Mutations in an antibody against a barstar domain-containing protein

The target is a barstar (barnase inhibitor) domain-containing protein from Eubacteriales.

Target sequence, its residues cited without a prefix: MKIGREELEDLKEGLEKLTHFIRVMEGVKLPDFYRYFDAMKNNINIFFYAGCEDIEDFFPILERDWKASHTMFIGVQNYDLRREHPDIDPTVCLYFARLLADVGKYFERGNVEFAKEY

Starting antibody Fv, its heavy (H:) and light (L:) chains each numbered sequentially: VH: QVQLVQSGAEVKKPGASVKVSCKAFGYTFDVYNIHWVRQAPGQGLEWVGWINPKNGDTRYAQKFQGRVTMTRDTSISTAYMELSRLRSDDTAVYYCARGSDIIRYTVLDYWGQGTMVTVSS VL: DIQMTQSPSSVSASVGDRVTIACQASQSIGSSLNWYQQRPGKAPQLLIYKASNLESGVPSRFSGSGSGTDFTLTINSLQPEDFATYYCQQSYGDPYTFGGGTKLEIK

Here is the predicted structure of the unmutated complex.
């Protein structure tokens, strides 16, 4: 996958939706993994507002935070919307899975290429 | 500091059209829908519709279908609502509000200051 | 469309009183209900979302309860700034209809 500014913008938008969803569902009792998604979102904002151009040097910061949340969130399934919200509409669970996939696609295995701007 | 700033009051004659603007500040415009809600003098809130700023998709309450058009200009983070064939019972304050794209849990968390539209002969 | 019926349409109360406002949906909406406060001459403000969750900065004297078709907003120990109109709104699906409002007036 080639990661340029457009892809980084799309990733930020996915993180905004994901963090917003978690806040709506959990209110003030945010799960621990929320802080990693919030940090990723904020670091992308800083990257753009600081006028940074080297995505290749920046992206490992995002990968670190994704991995910190990744095993706990994807592999262990510790966050179960049905357990936290027993009468939840199943379409909300599918929506959350889609939000996760839209973000997670940028961190899937394989070589990631970064756009260079001259 | 999310903020929605709307255009100024309008006075129109029956049969005319009005276009109200809503400029967004302090967040990524494309991520959240913009809803329009109106309130006639001394009356309650009435949902008009929403626009998805990313793709321009819209939904309108049946009552307004065929008379309302919602658009946006993403380059200036601005949404618009145009209401045509105005009649006196369209006199109301028109609000824009930021909404989420969360199925079953849409929340209107930030509102514009409102735009008074008066329709009189 | 989901109809939202709000009661009472108005209530008079004194500072320190406890007030309860009801909202009823024409079909089950689970917990997909929001409450808004509108002070005179101002835009509405979000108070409660998902039936019972307080928005950031909302005082704890406000609470929401209910699921399915019947919902309640409760204000414990009314303060002067609480005299306003309160609206419920279903968030289950568009059109996102509002209740008729409850005007809370000083006695």

Nothing here comes from experiment; the structures and the effects on binding are all computational predictions.

What do you expect from L:Tyr49Met + L:Tyr92His? In the starting design, our first reference, framework residue L:Tyr49 lies against Val24 and hydrogen-bonds to the Arg23 backbone, while L:Tyr92 in CDR-L3 grazes Asp89.

Prediction: The pair is predicted to strengthen binding and becomes the reference. Methionine keeps the Val24 contact without the hydrogen bond, and histidine makes no lasting contact. Elsewhere, H:Val107 reaches Val24 and L:Lys50 bonds to His85, although some heavy-chain contacts with Asp10 and Tyr95 lapse. The flexible methionine may let its neighbors settle closer, but the two mutations cannot be judged separately.

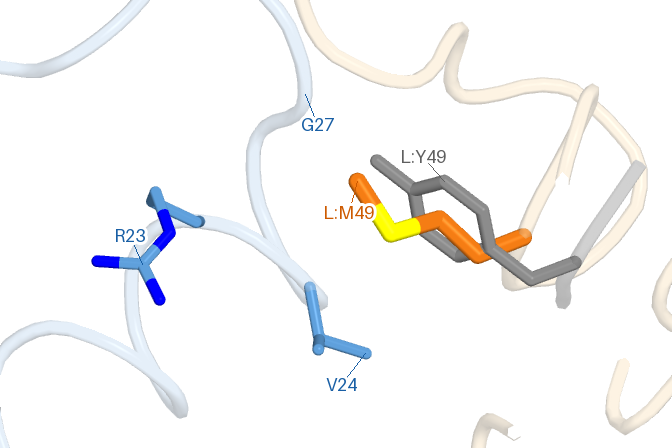
L:Tyr49Met near Arg23, Val24 and Gly27, with the old side chain gray, the new one orange and target residues blue. Each close-up shows one of several predicted models, with close polar atoms joined by dashes; a bond that most other predictions lack is treated as absent in the text.

H:Thr28 in CDR-H1 hydrogen-bonds to Lys12 in this reference. What follows from H:Thr28Val, which exchanges its hydroxyl for a methyl group?

Prediction: This mutation is predicted to be strongly deleterious. Valine rests against Lys12 and Glu16 without a hydrogen bond, and H:Ile103 and H:Arg104 both lose Val92. Since the shape hardly changes, these charged neighbors probably favor a polar partner.

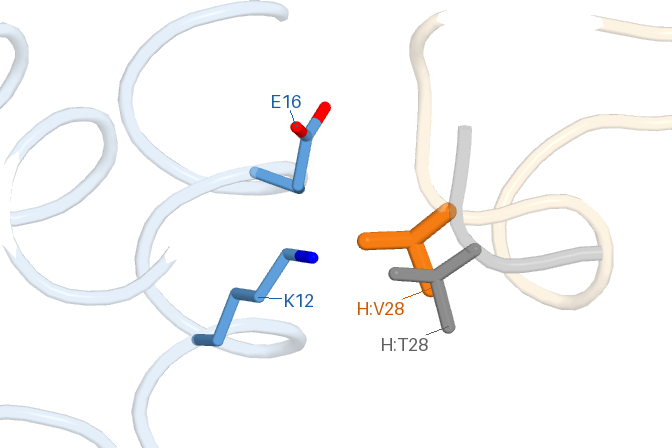
H:Thr28Val beside target Lys12 and Glu16.

H:Ile102 in CDR-H3 sits among Phe21, Val24 and Tyr95. How does the complex respond to H:Ile102Val, a side chain one carbon smaller?

Prediction: The change is predicted to weaken binding. Valine still meets Phe21 and Tyr95 but falls short of Val24, and H:Arg104 fits less closely against Asp89. This hydrophobic patch seems to need the full reach of isoleucine.

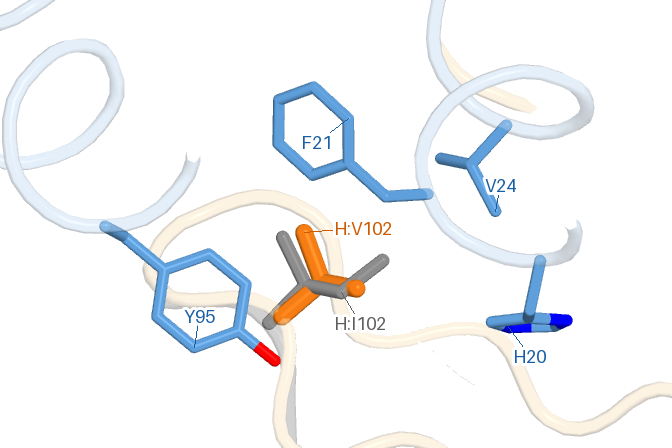
H:Ile102Val among target His20, Phe21, Val24 and Tyr95.

What about H:Val31Lys + L:Lys50Tyr? H:Val31 in CDR-H1 touches Glu13, Glu16 and Lys17. L:Lys50 in CDR-L2 lies along Met25 and His85, hydrogen-bonding to the histidine.

Prediction: Together they are predicted to destabilize the complex greatly. H:Lys31 trades the snug valine contacts for a backbone hydrogen bond with Lys17, and L:Tyr50 keeps its neighbors but loses the bond to His85. H:Ile102 also shifts from Val24 to Val92. Either mutation could be responsible; notice that a lysine placed near glutamates need not form a salt bridge.

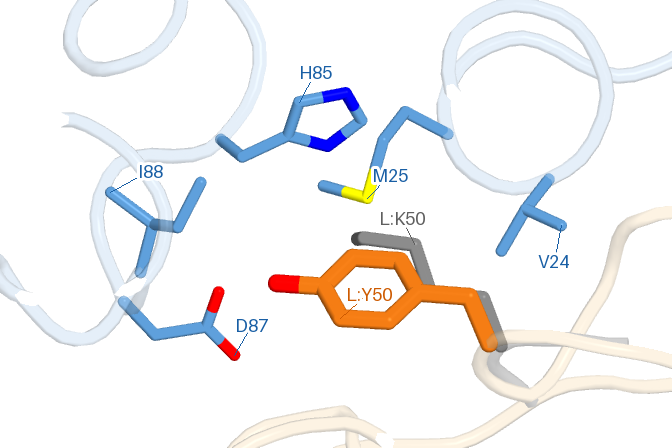
L:Lys50Tyr with target Val24, Met25, His85, Asp87 and Ile88.

L:Ser31 in CDR-L1 only brushes Asp87. Where would you rank L:Ser31Asp?

Prediction: Far below the reference, as it is predicted to weaken binding sharply. The aspartate finds no steady partner. The light chain picks up contacts with Val28 and Arg23, while H:Tyr105 loses Met25 and Val92 and H:Arg104 loses Val92. Repulsion from Asp87 may shift the whole antibody, which would explain so large an effect from the rim.

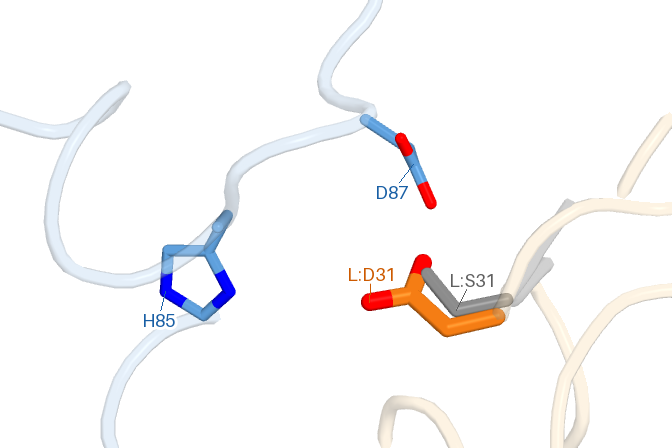
L:Ser31Asp near target His85 and Asp87.

How does H:Asp30Arg + L:His92Tyr fare? H:Asp30 in CDR-H1 lies close to Glu13, which is also negative, and L:His92 has no stable contact with the target.

Prediction: This variant is predicted to be beneficial and takes over as the reference. H:Arg30 forms a salt bridge with Glu13, and the restored L:Tyr92 again grazes Asp89. Turning repulsion into attraction is the likeliest explanation, though the arginine is not tested alone.

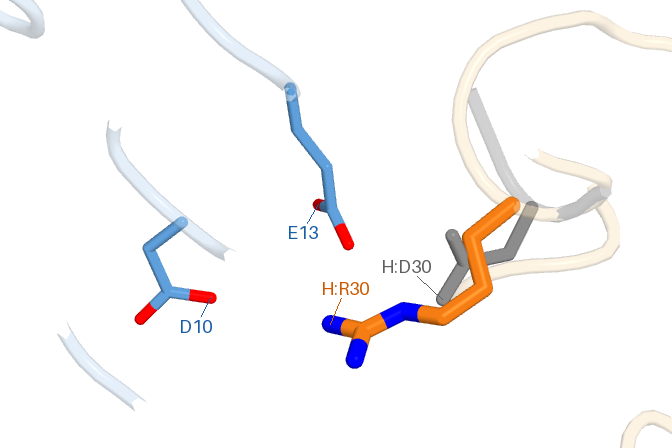
H:Asp30Arg beside target Asp10 and Glu13.

H:Val31 still contacts Glu13, Glu16 and Lys17, and H:Lys54 in CDR-H2 just reaches Glu13. What happens when both become aromatic, in H:Val31Phe + H:Lys54Tyr?

Prediction: The combination is predicted to be highly deleterious. The antibody cannot be placed reliably on the target, so there are no new contacts to read. Large rings may fit poorly against this charged stretch of helix, but that is an inference from chemistry alone.

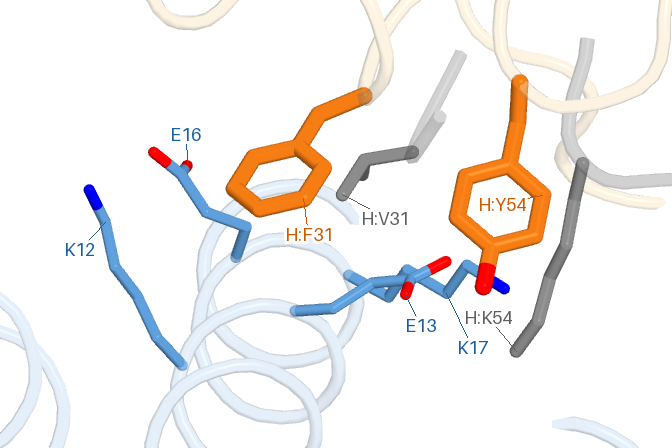
H:Val31Phe + H:Lys54Tyr with target Lys12, Glu13, Glu16 and Lys17.

What would you say to H:Ile102Thr + L:Asn53Gln? H:Ile102 occupies the patch of Phe21, Val24 and Tyr95. L:Asn53 in CDR-L2 hydrogen-bonds to the backbone of Val24 and Met25 and rests on Gly27.

Prediction: Binding is predicted to weaken greatly, and no trustworthy arrangement of the complex emerges. Threonine is short like valine and polar too, so a penalty at H:102 would agree with the earlier result there. The longer glutamine may add a cost of its own.

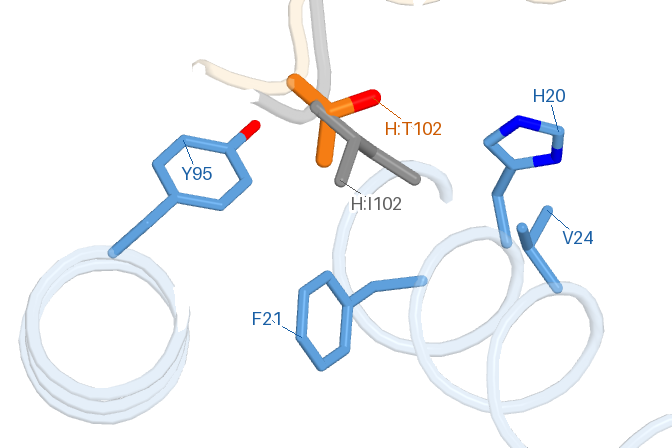
H:Ile102Thr among target His20, Phe21, Val24 and Tyr95.

One step along CDR-H3, H:Ile103 leans on Thr91 and Val92. With L:Asn53 again holding the backbone of Val24 and Met25, what does H:Ile103Thr + L:Asn53Thr do?

Prediction: It is predicted to be neutral, and the reference stays. H:Thr103 keeps the contacts of the isoleucine. L:Thr53 only skims Val24 and Gly27, but L:Lys50 leaves His85 and takes over the backbone hydrogen bonds. That handover may cushion the loss, and H:103 appears less demanding than H:102.

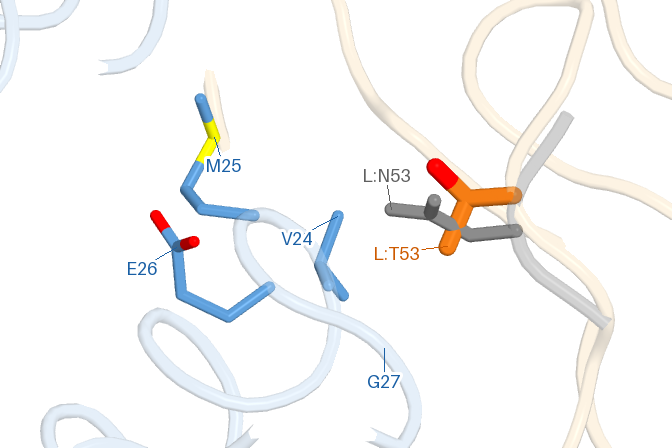
L:Asn53Thr beside target Val24, Met25, Glu26 and Gly27.

H:Tyr105 in CDR-H3 spans Met25 and Val92, and L:Asn53 sits against the backbone from Val24 to Gly27. Which way does H:Tyr105Ile + L:Asn53Trp go?

Prediction: The pair is predicted to destabilize the complex severely, leaving its geometry uncertain. Tryptophan may be too bulky for the place asparagine occupies, but this variant alone cannot distinguish that from the loss of the tyrosine.

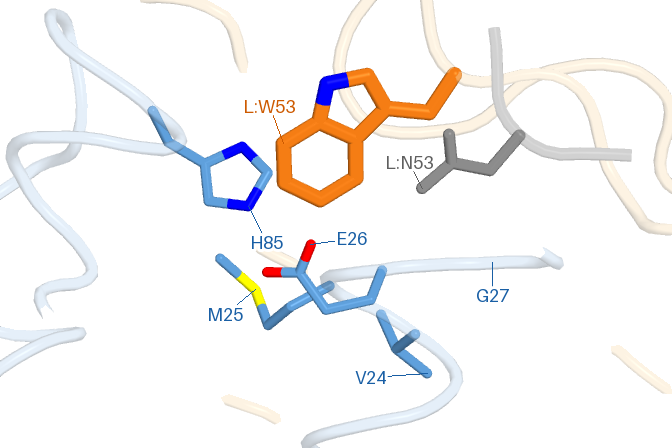
L:Asn53Trp with target Val24, Met25, Glu26, Gly27 and His85.

How would you judge H:Lys54Ile + H:Asp101Phe? H:Lys54 has only a glancing contact with Glu13. H:Asp101 in CDR-H3 forms a salt bridge with Lys17 and lies against Tyr95, hydrogen-bonded to it.

Prediction: These mutations are predicted to be deleterious. H:Ile54 makes no persistent contact, H:Phe101 scarcely reaches Tyr95, and the following loop residues lose contacts with Tyr95 and Val92. The loss of the aspartate's polar bonds is the more plausible cause, since a phenyl ring cannot replace them.

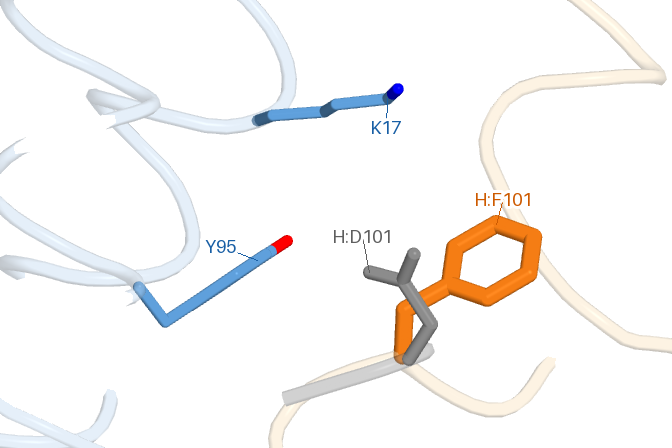
H:Asp101Phe near target Lys17 and Tyr95.

H:Asp109 in CDR-H3 lightly touches His20, as L:Tyr92 does Asp89. What comes of H:Asp109Asn + L:Tyr92Met?

Prediction: The variant is predicted to weaken binding. Asparagine stays at the fringe of His20, and methionine has no steady partner. Farther off, H:Thr28 loses the hydrogen bond it makes to Glu16 in this reference, while H:Ile103 gains Tyr95. Contacts at the mutated sites do not explain the result.

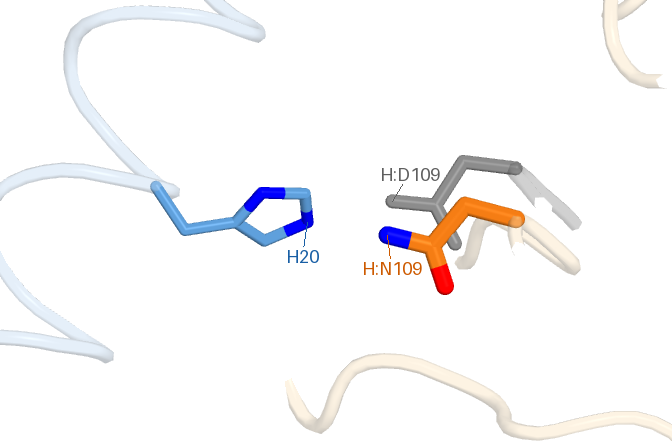
H:Asp109Asn beside target His20.

What does H:Tyr105Ile do by itself, replacing the ring that touches Met25 and Val92?

Prediction: Alone it is predicted to be neutral, and it is not carried forward. Isoleucine finds Phe21 instead, perhaps offsetting the loss of the tyrosine's contacts and of others at Glu16, His20 and Val24. The earlier penalty for H:Tyr105Ile + L:Asn53Trp therefore points to the tryptophan, on its own or in that combination.

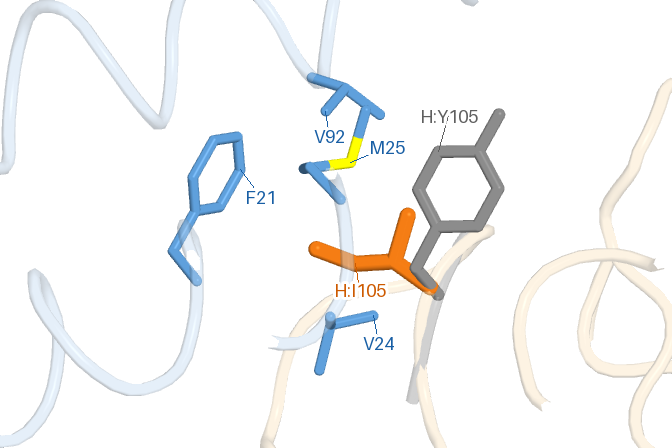
H:Tyr105Ile among target Phe21, Val24, Met25 and Val92.

H:Tyr32 in CDR-H1 rests on His20. H:Arg104 in CDR-H3 lies across Asp89 and Val92, forming a salt bridge with the aspartate. What is your guess for H:Tyr32Ser + H:Arg104Tyr?

Prediction: The two are predicted to destabilize the complex. Serine has no lasting hold on the target, and H:Tyr104 stays against Asp89 without the salt bridge or the Val92 contact. H:Ser100 also loses His20, and H:Ile102 loses Tyr95. Removing the ring at one site or the charge at the other could each account for the cost.

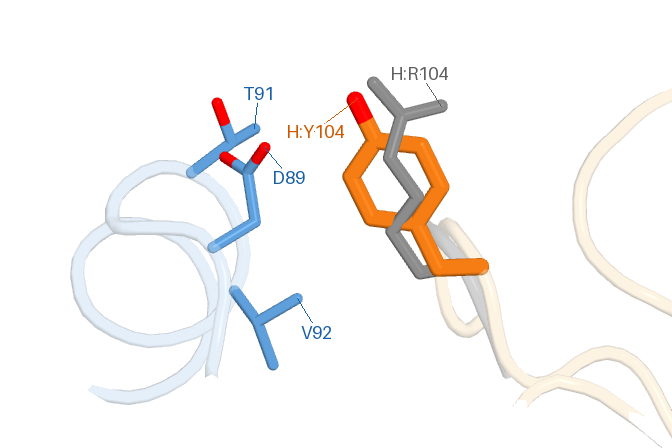
H:Arg104Tyr near target Asp89, Thr91 and Val92.

And H:Val31Lys + L:Asn53Trp? Recall that the valine contacts Glu13, Glu16 and Lys17, while the asparagine bonds to the backbone of Val24 and Met25.

Prediction: This pairing is predicted to be strongly deleterious, with a structure too uncertain to interpret. Each mutation has now fared badly with different partners, which suggests, without isolating either, that both sites prefer compact side chains.

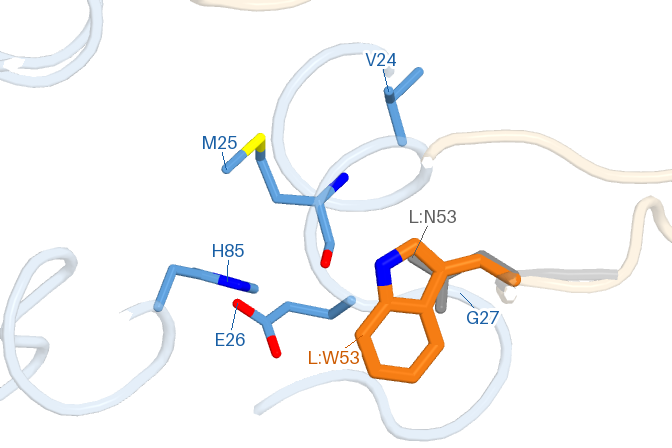
L:Asn53Trp, laid onto the earlier design's pose, with target Val24, Met25, Glu26, Gly27 and His85.

H:Ile103 touches Thr91 and Val92. What happens with H:Ile103Pro, whose side chain closes into a ring with the backbone?

Prediction: Proline is predicted to stabilize the complex, and this variant becomes the reference. The ring keeps Thr91 and exchanges Val92 for Tyr95, while H:Val31 loses Glu16. The fit against Tyr95 may help, and proline may also stiffen the loop in a shape that suits the target.

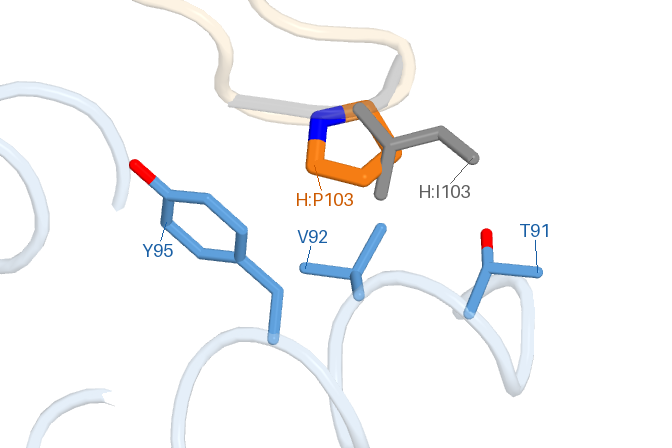
H:Ile103Pro beside target Thr91, Val92 and Tyr95.

This last reference is the best of the series. It carries H:Asp30Arg + H:Ile103Pro + L:Tyr49Met, with L:92 back at its original tyrosine. Its interface is confidently modelled, and it is predicted to bind far better than the starting design.

Final sequence: VH: QVQLVQSGAEVKKPGASVKVSCKAFGYTFRVYNIHWVRQAPGQGLEWVGWINPKNGDTRYAQKFQGRVTMTRDTSISTAYMELSRLRSDDTAVYYCARGSDIPRYTVLDYWGQGTMVTVSS VL: DIQMTQSPSSVSASVGDRVTIACQASQSIGSSLNWYQQRPGKAPQLLIMKASNLESGVPSRFSGSGSGTDFTLTINSLQPEDFATYYCQQSYGDPYTFGGGTKLEIK

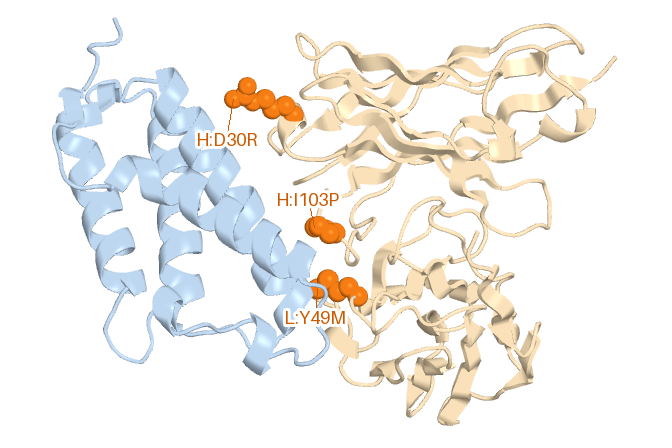
The whole final complex, with the target pale blue, the antibody pale orange and the side chains that differ from the start as orange spheres.

So what does this target want from a binder? At the center, the predictions favor a hydrophobic side chain with the reach of isoleucine at H:102, against Phe21, Val24 and Tyr95, followed by proline at H:103. H:Val107 and L:Met49 also cover Val24, and H:105 accepts either tyrosine or isoleucine.

Around that center they favor matched charges: H:Arg30 with Asp10 and Glu13, H:Asp101 with Lys17, and H:Arg104 with Asp89. They also favor a hydroxyl at H:28, a compact valine at H:31, a tyrosine at H:32 against His20, a hydrogen-bonding lysine at L:50 and a small polar residue at L:53, though most of these preferences rest on paired mutations. They argue against shortening H:102, adding bulk at H:31 or L:53, and placing an acid at H:30 or L:31, where it faces the target's own negative charge.